# Improving a Small Binder Against Ribonuclease P Protein, One Replacement at a Time

The target is the ribonuclease P protein component from Halorhodospira.

Target sequence: MSADERFPRGARLLRRREFEGVLRAPEWRTANRYFRVSARQNQCGRPRLGLAVPKRVLRLAIQRHRVKRIIRESFRVRQGGLPDHDFVVGVRGAVAEADNATLFSALEELWAHARGRPCDGS

Starting binder, a minibinder of 63 residues: QESIEEYFERFEDFFEEVVENEDITQEEIAEEMESLIREMAKNNGLSYDEAWDEFYDYFDIEQ

In silico complex, binder last:
Amino acid sequence: MSADERFPRGARLLRRREFEGVLRAPEWRTANRYFRVSARQNQCGRPRLGLAVPKRVLRLAIQRHRVKRIIRESFRVRQGGLPDHDFVVGVRGAVAEADNATLFSALEELWAHARGRPCDGS
Amino acid sequence: QESIEEYFERFEDFFEEVVENEDITQEEIAEEMESLIREMAKNNGLSYDEAWDEFYDYFDIEQ
Repeated sequence: MSADERFPRGARLLRRREFEGVLRAPEWRTANRYFRVSARQNQCGRPRLGLAVPKRVLRLAIQRHRVKRIIRESFRVRQGGLPDHDFVVGVRGAVAEADNATLFSALEELWAHARGRPCDGS
Repeated sequence: QESIEEYFERFEDFFEEVVENEDITQEEIAEEMESLIREMAKNNGLSYDEAWDEFYDYFDIEQ
């Protein structure tokens, strides 16, 4: 795996203003049983990720850490094919009881949807 | 008077409604998010930015 496929530390997490912007004005959104995604085009030349893993859905820090790790890893593997959008990935209640394979499959569905989005911002 | 925690329940309920109701437009999402943030801020003595900070902490969002 080349260095270009690695997940750059500075690009993987949205800053708060970018996060707020995606939540208030998503250009597109999609969901399945486990996750929801809101997204909008950015001017950074790469996809970026924001995670919304509320403490009320996953009360234990270890649960949140597990799910965040799965989302980040899935994004890391797929980021080369994603449009230059800011993605906010939120969890739904069913995530707490799903095994890792199920969660990775659910994220693949979301990334497939994202790959169909044009970069023109509509 | 609603507590900050009650507002987070309303945020979560709204996000689930958005998933379940395809008729909710992106403009309606923006309006509801803004309304909830401003109402939470007003009722809890927070600035607008402080209310967003509470939101980010609740959703476990890193700076």

Nothing here has been tested at the bench: every structure, and every effect on binding, is a model's prediction.

## E34→D + D60→G

This mutant replaces E34, in the binder's second helix, and D60, in the loop after its third helix. Its predicted binding is essentially unchanged, so the starting binder remains the working design. E34→D keeps the negative charge on a shorter side chain, while D60→G removes a charged side chain altogether. The model cannot yet place the working design on the target with any certainty, and the same is true of this mutant. There are therefore no trustworthy contacts at either position, before or after, to explain the result.

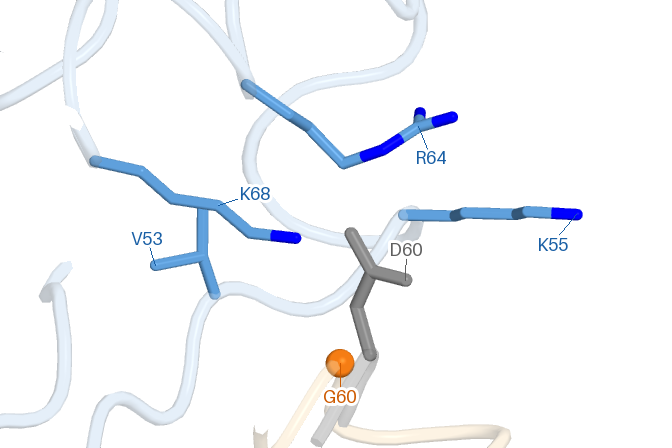
Close-up of D60→G, with the old side chain in gray, the new one in orange and the target's V53, K55, R64 and K68 in blue. Dashes in these pictures mark polar contacts in a single prediction; the text follows the consensus of the predictions, so the two can differ.

## E9→V

E9 lies in the binder's first helix, and here V replaces it. The mutant is expected to bind about as well as the working design, which stays as it was. The replacement trades a charged, flexible side chain for a small nonpolar one. No reliable contact is known for E9, but V9 is modelled packing against the target's R56. One possible reading is that this packing offsets the loss of a negative charge near a positive residue.

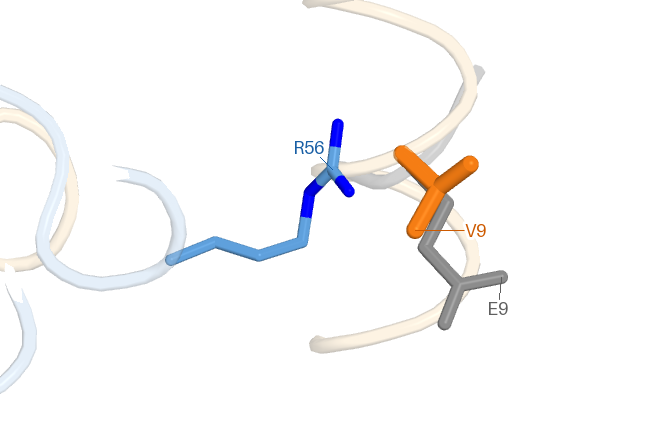
Close-up of E9→V beside the target's R56.

## Y56→R + E62→R

Two arginines enter together, one at Y56 in the third helix and one at E62 in the loop that follows. This mutant is expected to be a weaker binder, and the working design is kept. Y56→R exchanges an aromatic ring for a positive charge, and E62→R reverses a negative charge. Neither position has a dependable modelled contact, before or after. The target is rich in arginine and lysine, so added positive charge probably causes repulsion, but the pair cannot show which replacement does the harm.

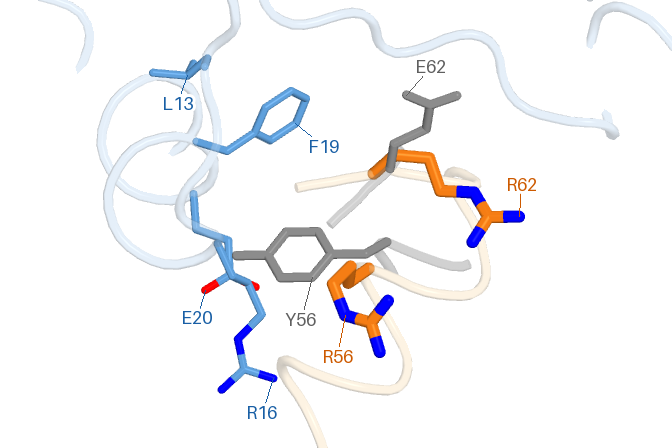
Close-up of Y56→R and E62→R with the target's L13, R16, F19 and E20.

## Q26→R + D57→E

Q26 sits in the second helix and D57 in the third. Replacing both leaves predicted affinity about where it was, and the mutant is not carried forward. Q26→R adds a positive charge to a neutral polar position, whereas D57→E only lengthens an acidic side chain. The model still gives no dependable contacts for either residue in either version, so the structure does not say whether the two replacements do nothing or cancel each other.

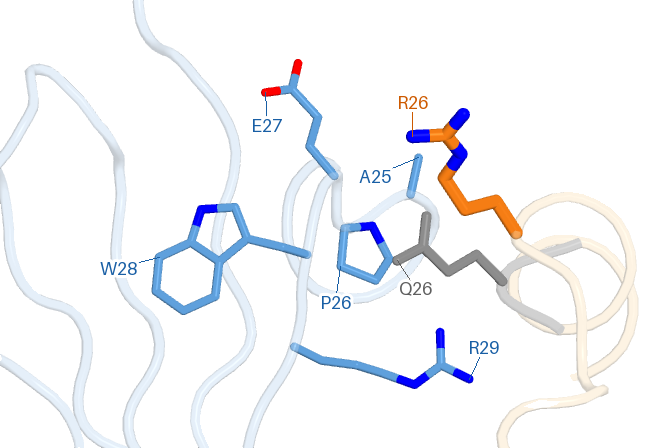
Close-up of Q26→R with the target's A25, P26, E27, W28 and R29.

## E12→Q

This single replacement, in the first helix, is predicted to make the binder bind more weakly. E12 stays in the working design. Glutamine is nearly the same size as glutamate and still polar, but it carries no charge. Contacts at this position are not reliably modelled in either version. Because charge is the main thing that changes, a likely inference is that a negative charge here is useful against a strongly basic target.

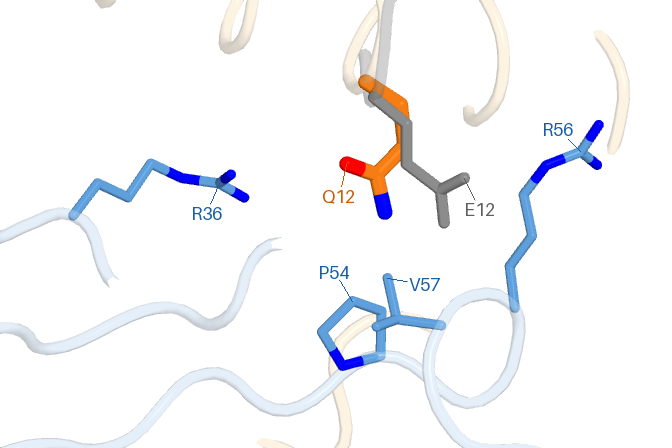
Close-up of E12→Q with the target's R36, P54, R56 and V57.

## E22→Q + W52→D

E22 is in the loop after the first helix, and W52 is in the third helix. With both replaced, predicted binding is reduced, and the working design does not change. E22→Q removes a negative charge, and W52→D puts a small acid where there was a large aromatic side chain. Neither residue has a trustworthy contact in the models. Losing the broad surface of tryptophan may well be costly, but the two replacements were made together and the blame cannot be assigned.

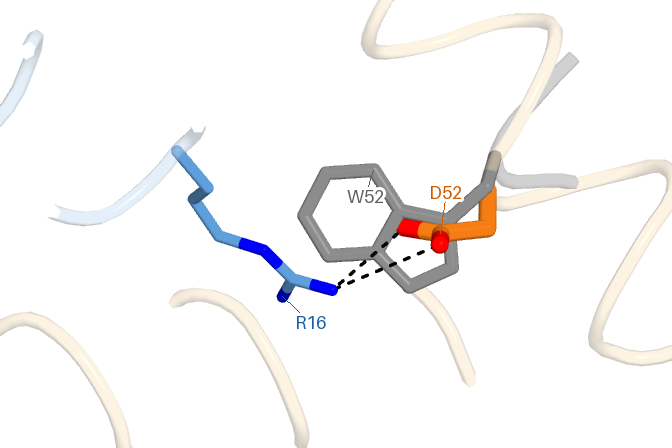
Close-up of W52→D near the target's R16, with the old binder laid onto the new pose.

## Q26→R + Y58→E

Q26→R returns, this time paired with Y58→E in the third helix. The mutant is predicted to bind more tightly, and it becomes the working design. Neither original residue had a reliable contact, but both new ones do. The side chain of E58 hydrogen-bonds to the backbone of the target's K55 and R56 and packs against both residues, while its own backbone hydrogen-bonds with that of K55. An acid is a natural neighbor for these two basic residues, which may explain the gain. R26 packs on the target's A25 but also lies near the target's R40, which has the same charge. Since the pair arrived together, the gain cannot be credited to either one alone.

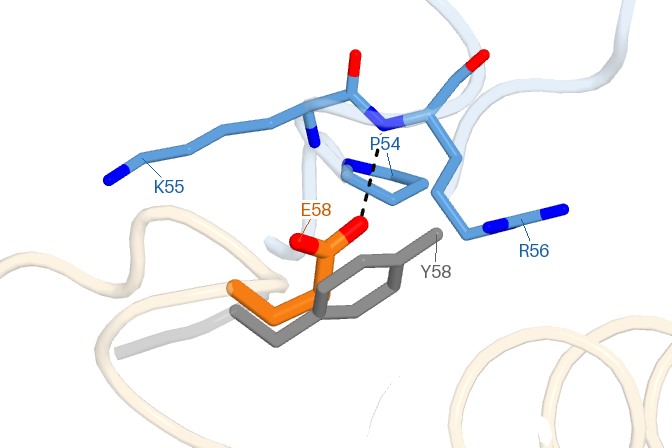
Close-up of Y58→E with the target's P54, K55 and R56.

## E16→D + Y48→P

E16 is in the first helix and Y48 in the third. Replacing both is predicted to make little difference, so the working design keeps E16 and Y48. E16 forms salt bridges with the target's R36 and R92, and the shorter D16 forms them too. Y48 makes only slight contact with the target's R24, and P48 makes none that lasts. Elsewhere, V19 gains packing on the target's R29 and T30, while I29 loses its packing on R29. The retained salt bridges probably help to keep the prediction level.

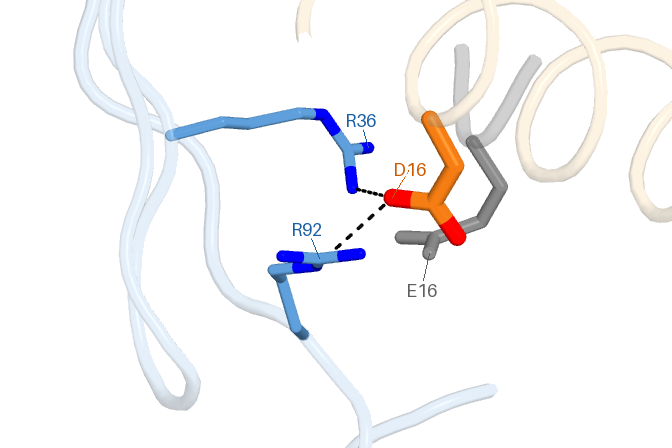
Close-up of E16→D with the target's R36 and R92.

## E9→Q + E12→D

Both replacements fall in the first helix, and together they are expected to help. This mutant becomes the working design. E9 had only a slight contact with the target's R56, whereas Q9 hydrogen-bonds to it and packs on it. E12 packed on R56, and D12 forms a salt bridge with it. Two contacts vanish elsewhere: I29 with the target's R29, and E62 with the target's K68. The stronger polar and charged contacts at R56 plausibly outweigh those losses, though the shares of Q9 and D12 remain unknown.

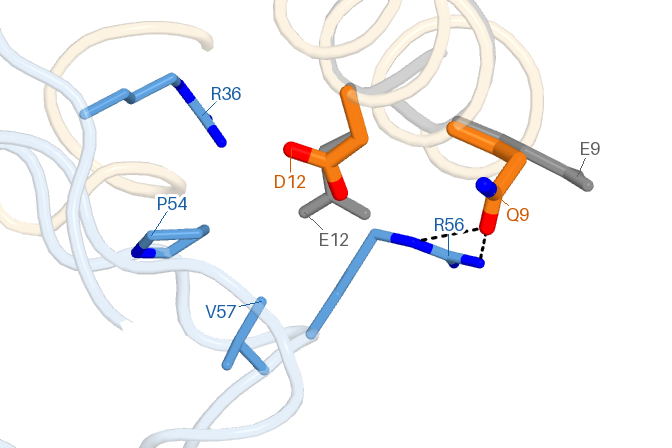
Close-up of E9→Q and E12→D with the target's R36, P54, R56 and V57.

## A30→V

A30 is in the second helix, where valine now replaces alanine. Predicted affinity decreases sharply, and A30 is kept. In the working design, A30 packs on the target's R24, and the backbones of the two residues hydrogen-bond to each other. V30 still packs on R24, but the backbone bond is gone. W52 picks up packing on R24, and E20 loses its salt bridge with the target's R92. The bulkier valine may not fit where the two backbones need to come close.

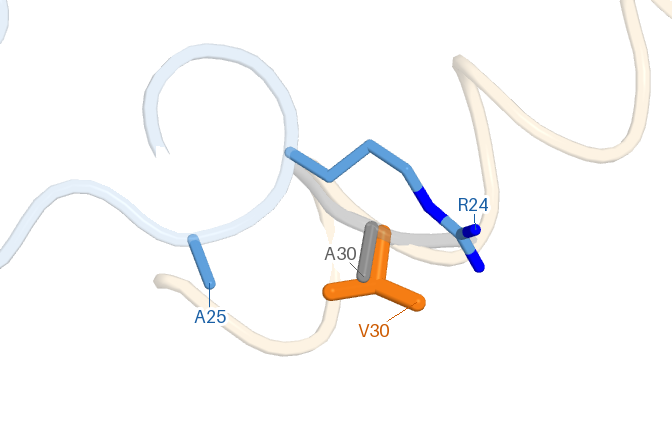
Close-up of A30→V with the target's R24 and A25.

## F15→L + E58→A

This mutant changes F15 in the first helix and E58 in the third. It is expected to be a weaker binder, so both original residues stay. F15 packs on the target's R36, and L15 does the same. At position 58 more is lost: A58 keeps the backbone hydrogen bond with K55, but the side chain's hydrogen bonds to the backbone of K55 and R56 disappear, along with its packing on them. That loss is the likelier cause, although a contribution from F15→L cannot be excluded.

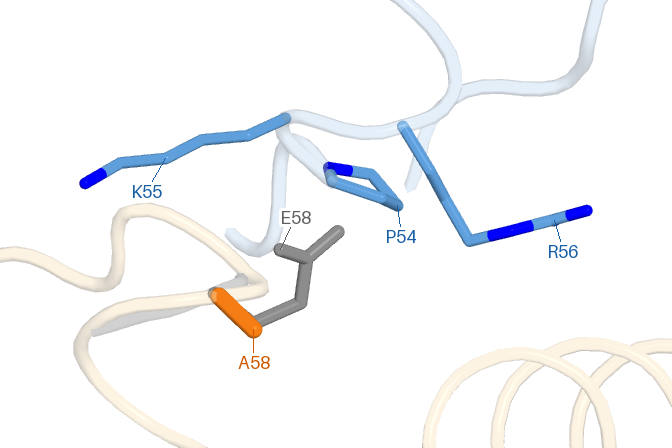
Close-up of E58→A with the target's P54, K55 and R56.

## I24→M

I24 sits in the loop between the first and second helices. Replacing it with methionine is predicted to improve binding, and M24 enters the working design. The residue's own contact does not change: in both versions its backbone hydrogen-bonds to the target's R29. The one difference seen is that V19 gains packing on the target's T30. Both side chains are nonpolar, and the contacts do not really explain why methionine does better.

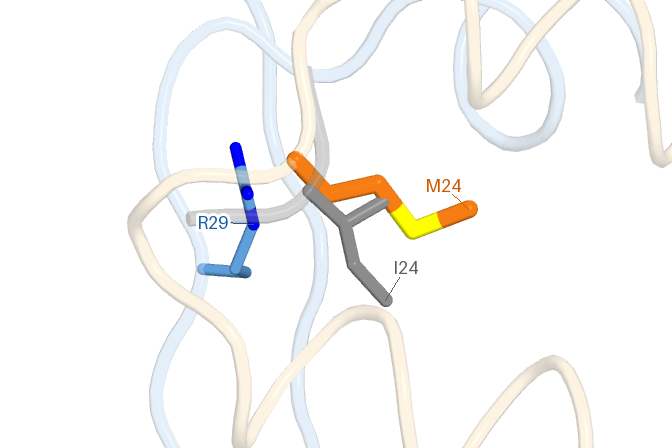
Close-up of I24→M with the target's R29.

## V19→T

V19, in the first helix, gives way to threonine, and predicted binding is reduced. The working design keeps its valine. V19 packs on the target's R29, T30, A31 and R36, but T19 makes only light contact with A31, R36 and R92. R26 gains packing on the target's P26, which evidently does not make up the difference. Threonine is close to valine in size but more polar, so it is probably less suited to a spot that works by nonpolar packing.

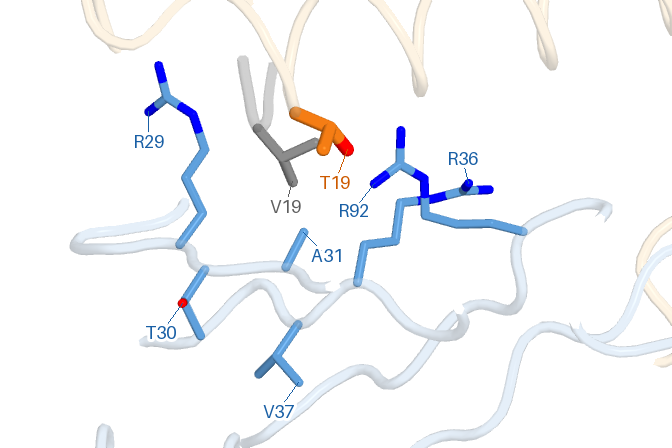
Close-up of V19→T with the target's R29, T30, A31, R36, V37 and R92.

## Y48→E

Position 48, in the third helix, is replaced again, this time alone and by glutamate. The mutant is predicted to bind about as well as the working design, which keeps Y48. Y48 hydrogen-bonds to the target's R24, while E48 makes no lasting contact with the target. Losing that bond at almost no predicted cost suggests that it contributes little. The earlier Y48→P, tried alongside E16→D, fits the same view.

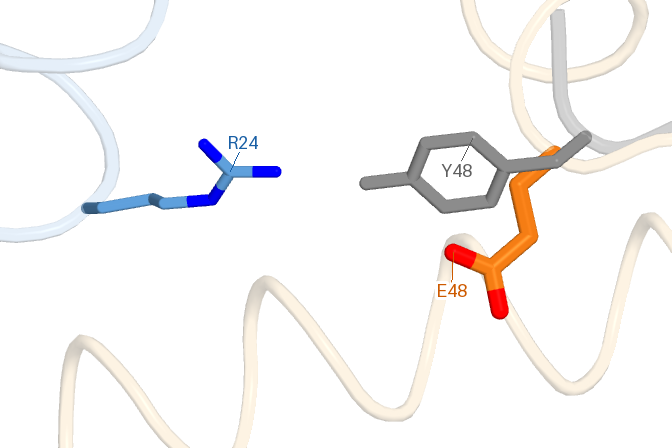
Close-up of Y48→E with the target's R24.

## D49→T + D60→N

Each replacement removes a negative charge, one from the third helix and one from the loop after it. The mutant is predicted to bind far more weakly, and both aspartates stay. D49 has only a slight contact with the target's R16. D60 does much more: it packs on the target's R64 and K68, forms salt bridges with both, and hydrogen-bonds to K68 through its backbone. In the mutant, neither position can be placed reliably. Losing the charge at D60 is the likelier cause, though the pair does not prove it. D60→G cost little in the starting binder, perhaps because no dependable pose existed there to disturb.

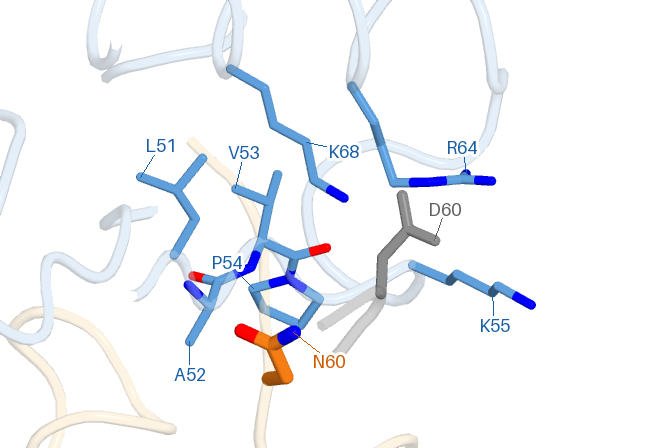
Close-up of D60→N, with the mutant laid onto the earlier design's pose, and the target's L51, A52, V53, P54, K55, R64 and K68.

## M33→L

M33 is in the second helix, and leucine replaces it here. Predicted affinity increases, and L33 joins the working design. M33 packs on the target's R24, while L33 packs on both R24 and the target's L23. A nonpolar side chain that also reaches a nonpolar neighbor is a reasonable explanation for the gain.

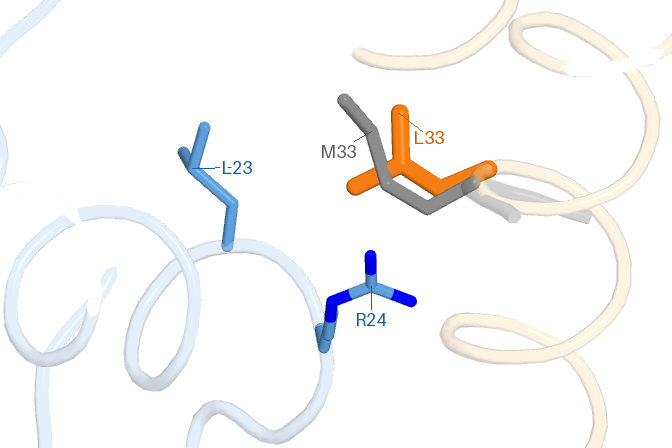
Close-up of M33→L with the target's L23 and R24.

## E16→N + D23→E

E16 is replaced once more, now by a neutral residue, together with D23 in the loop after the first helix. Predicted binding is about the same, and the mutant is set aside. E16 forms salt bridges with the target's R36 and R92, and N16 hydrogen-bonds to both instead. Neither D23 nor E23 holds a lasting contact with the target. Those hydrogen bonds may largely compensate for the lost charge.

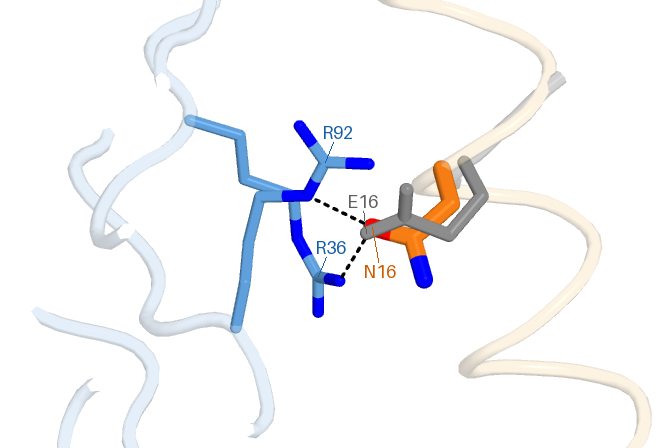
Close-up of E16→N with the target's R36 and R92.

## The final design

The best design overall is the working design that gained L33. It carries six replacements, Q26→R, Y58→E, E9→Q, E12→D, I24→M and M33→L, and is predicted to bind far more tightly than the starting binder. The model now places it on the target with confidence.

Final sequence: QESIEEYFQRFDDFFEEVVENEDMTREEIAEELESLIREMAKNNGLSYDEAWDEFYDEFDIEQ

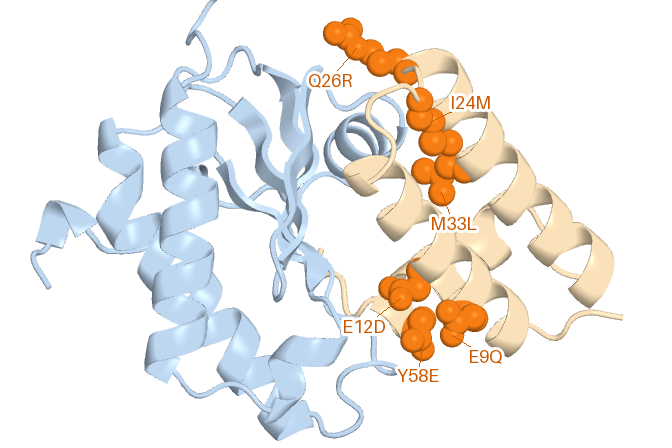
The whole final complex, with the target in pale blue, the binder in pale orange and the side chains that differ from the start as orange spheres.

## What this target wants from a binder

The predictions favor a binder that brings negative charge to the target's many arginines and lysines and places small or nonpolar side chains between those charged contacts.

In the first helix, position 12 favors an acid. E12→Q alone is predicted to hurt, and D12, introduced with Q9, belongs to a mutant predicted to improve; in the final model, D12 pairs with the target's R36. Position 9 suits a polar side chain that can hydrogen-bond to R56, though Q9 was never tested alone. Position 16 is tolerant: E, D and N all reach R36 and R92 with similar predicted binding. Position 19 wants a nonpolar side chain such as valine, and threonine is best avoided.

In the second helix, position 30 needs to stay small, because valine there is predicted to be very costly. Position 33 favors leucine, which packs against L23 and R24. In the loop before this helix, methionine is preferred at position 24, for reasons the contacts leave open. The value of R26 is uncertain, since it was only ever tried in pairs.

In the third helix and the loop after it, E58 suits the stretch at K55 and R56, and D60 suits R64 and K68. Both cases rest on paired replacements, so some doubt remains. Position 48 appears free to vary. Y56, which contacts R16 and E20, and E62, which pairs with K68 and R72, are poor places to try arginine, and W52, which packs on E20, is a risky place for aspartate. These warnings also come from pairs.

Several other contacts in the final model were never tested by replacement: salt bridges from E20 to R92 and from D53 to R16, and nonpolar packing by F55 on L23, by F59 on A52 and P54, and by I61 on F19 and A52. They look worth preserving. Above all, the predictions advise against adding positive charge where the binder faces this basic surface, removing acids that pair with it, or crowding the close backbone contact at A30.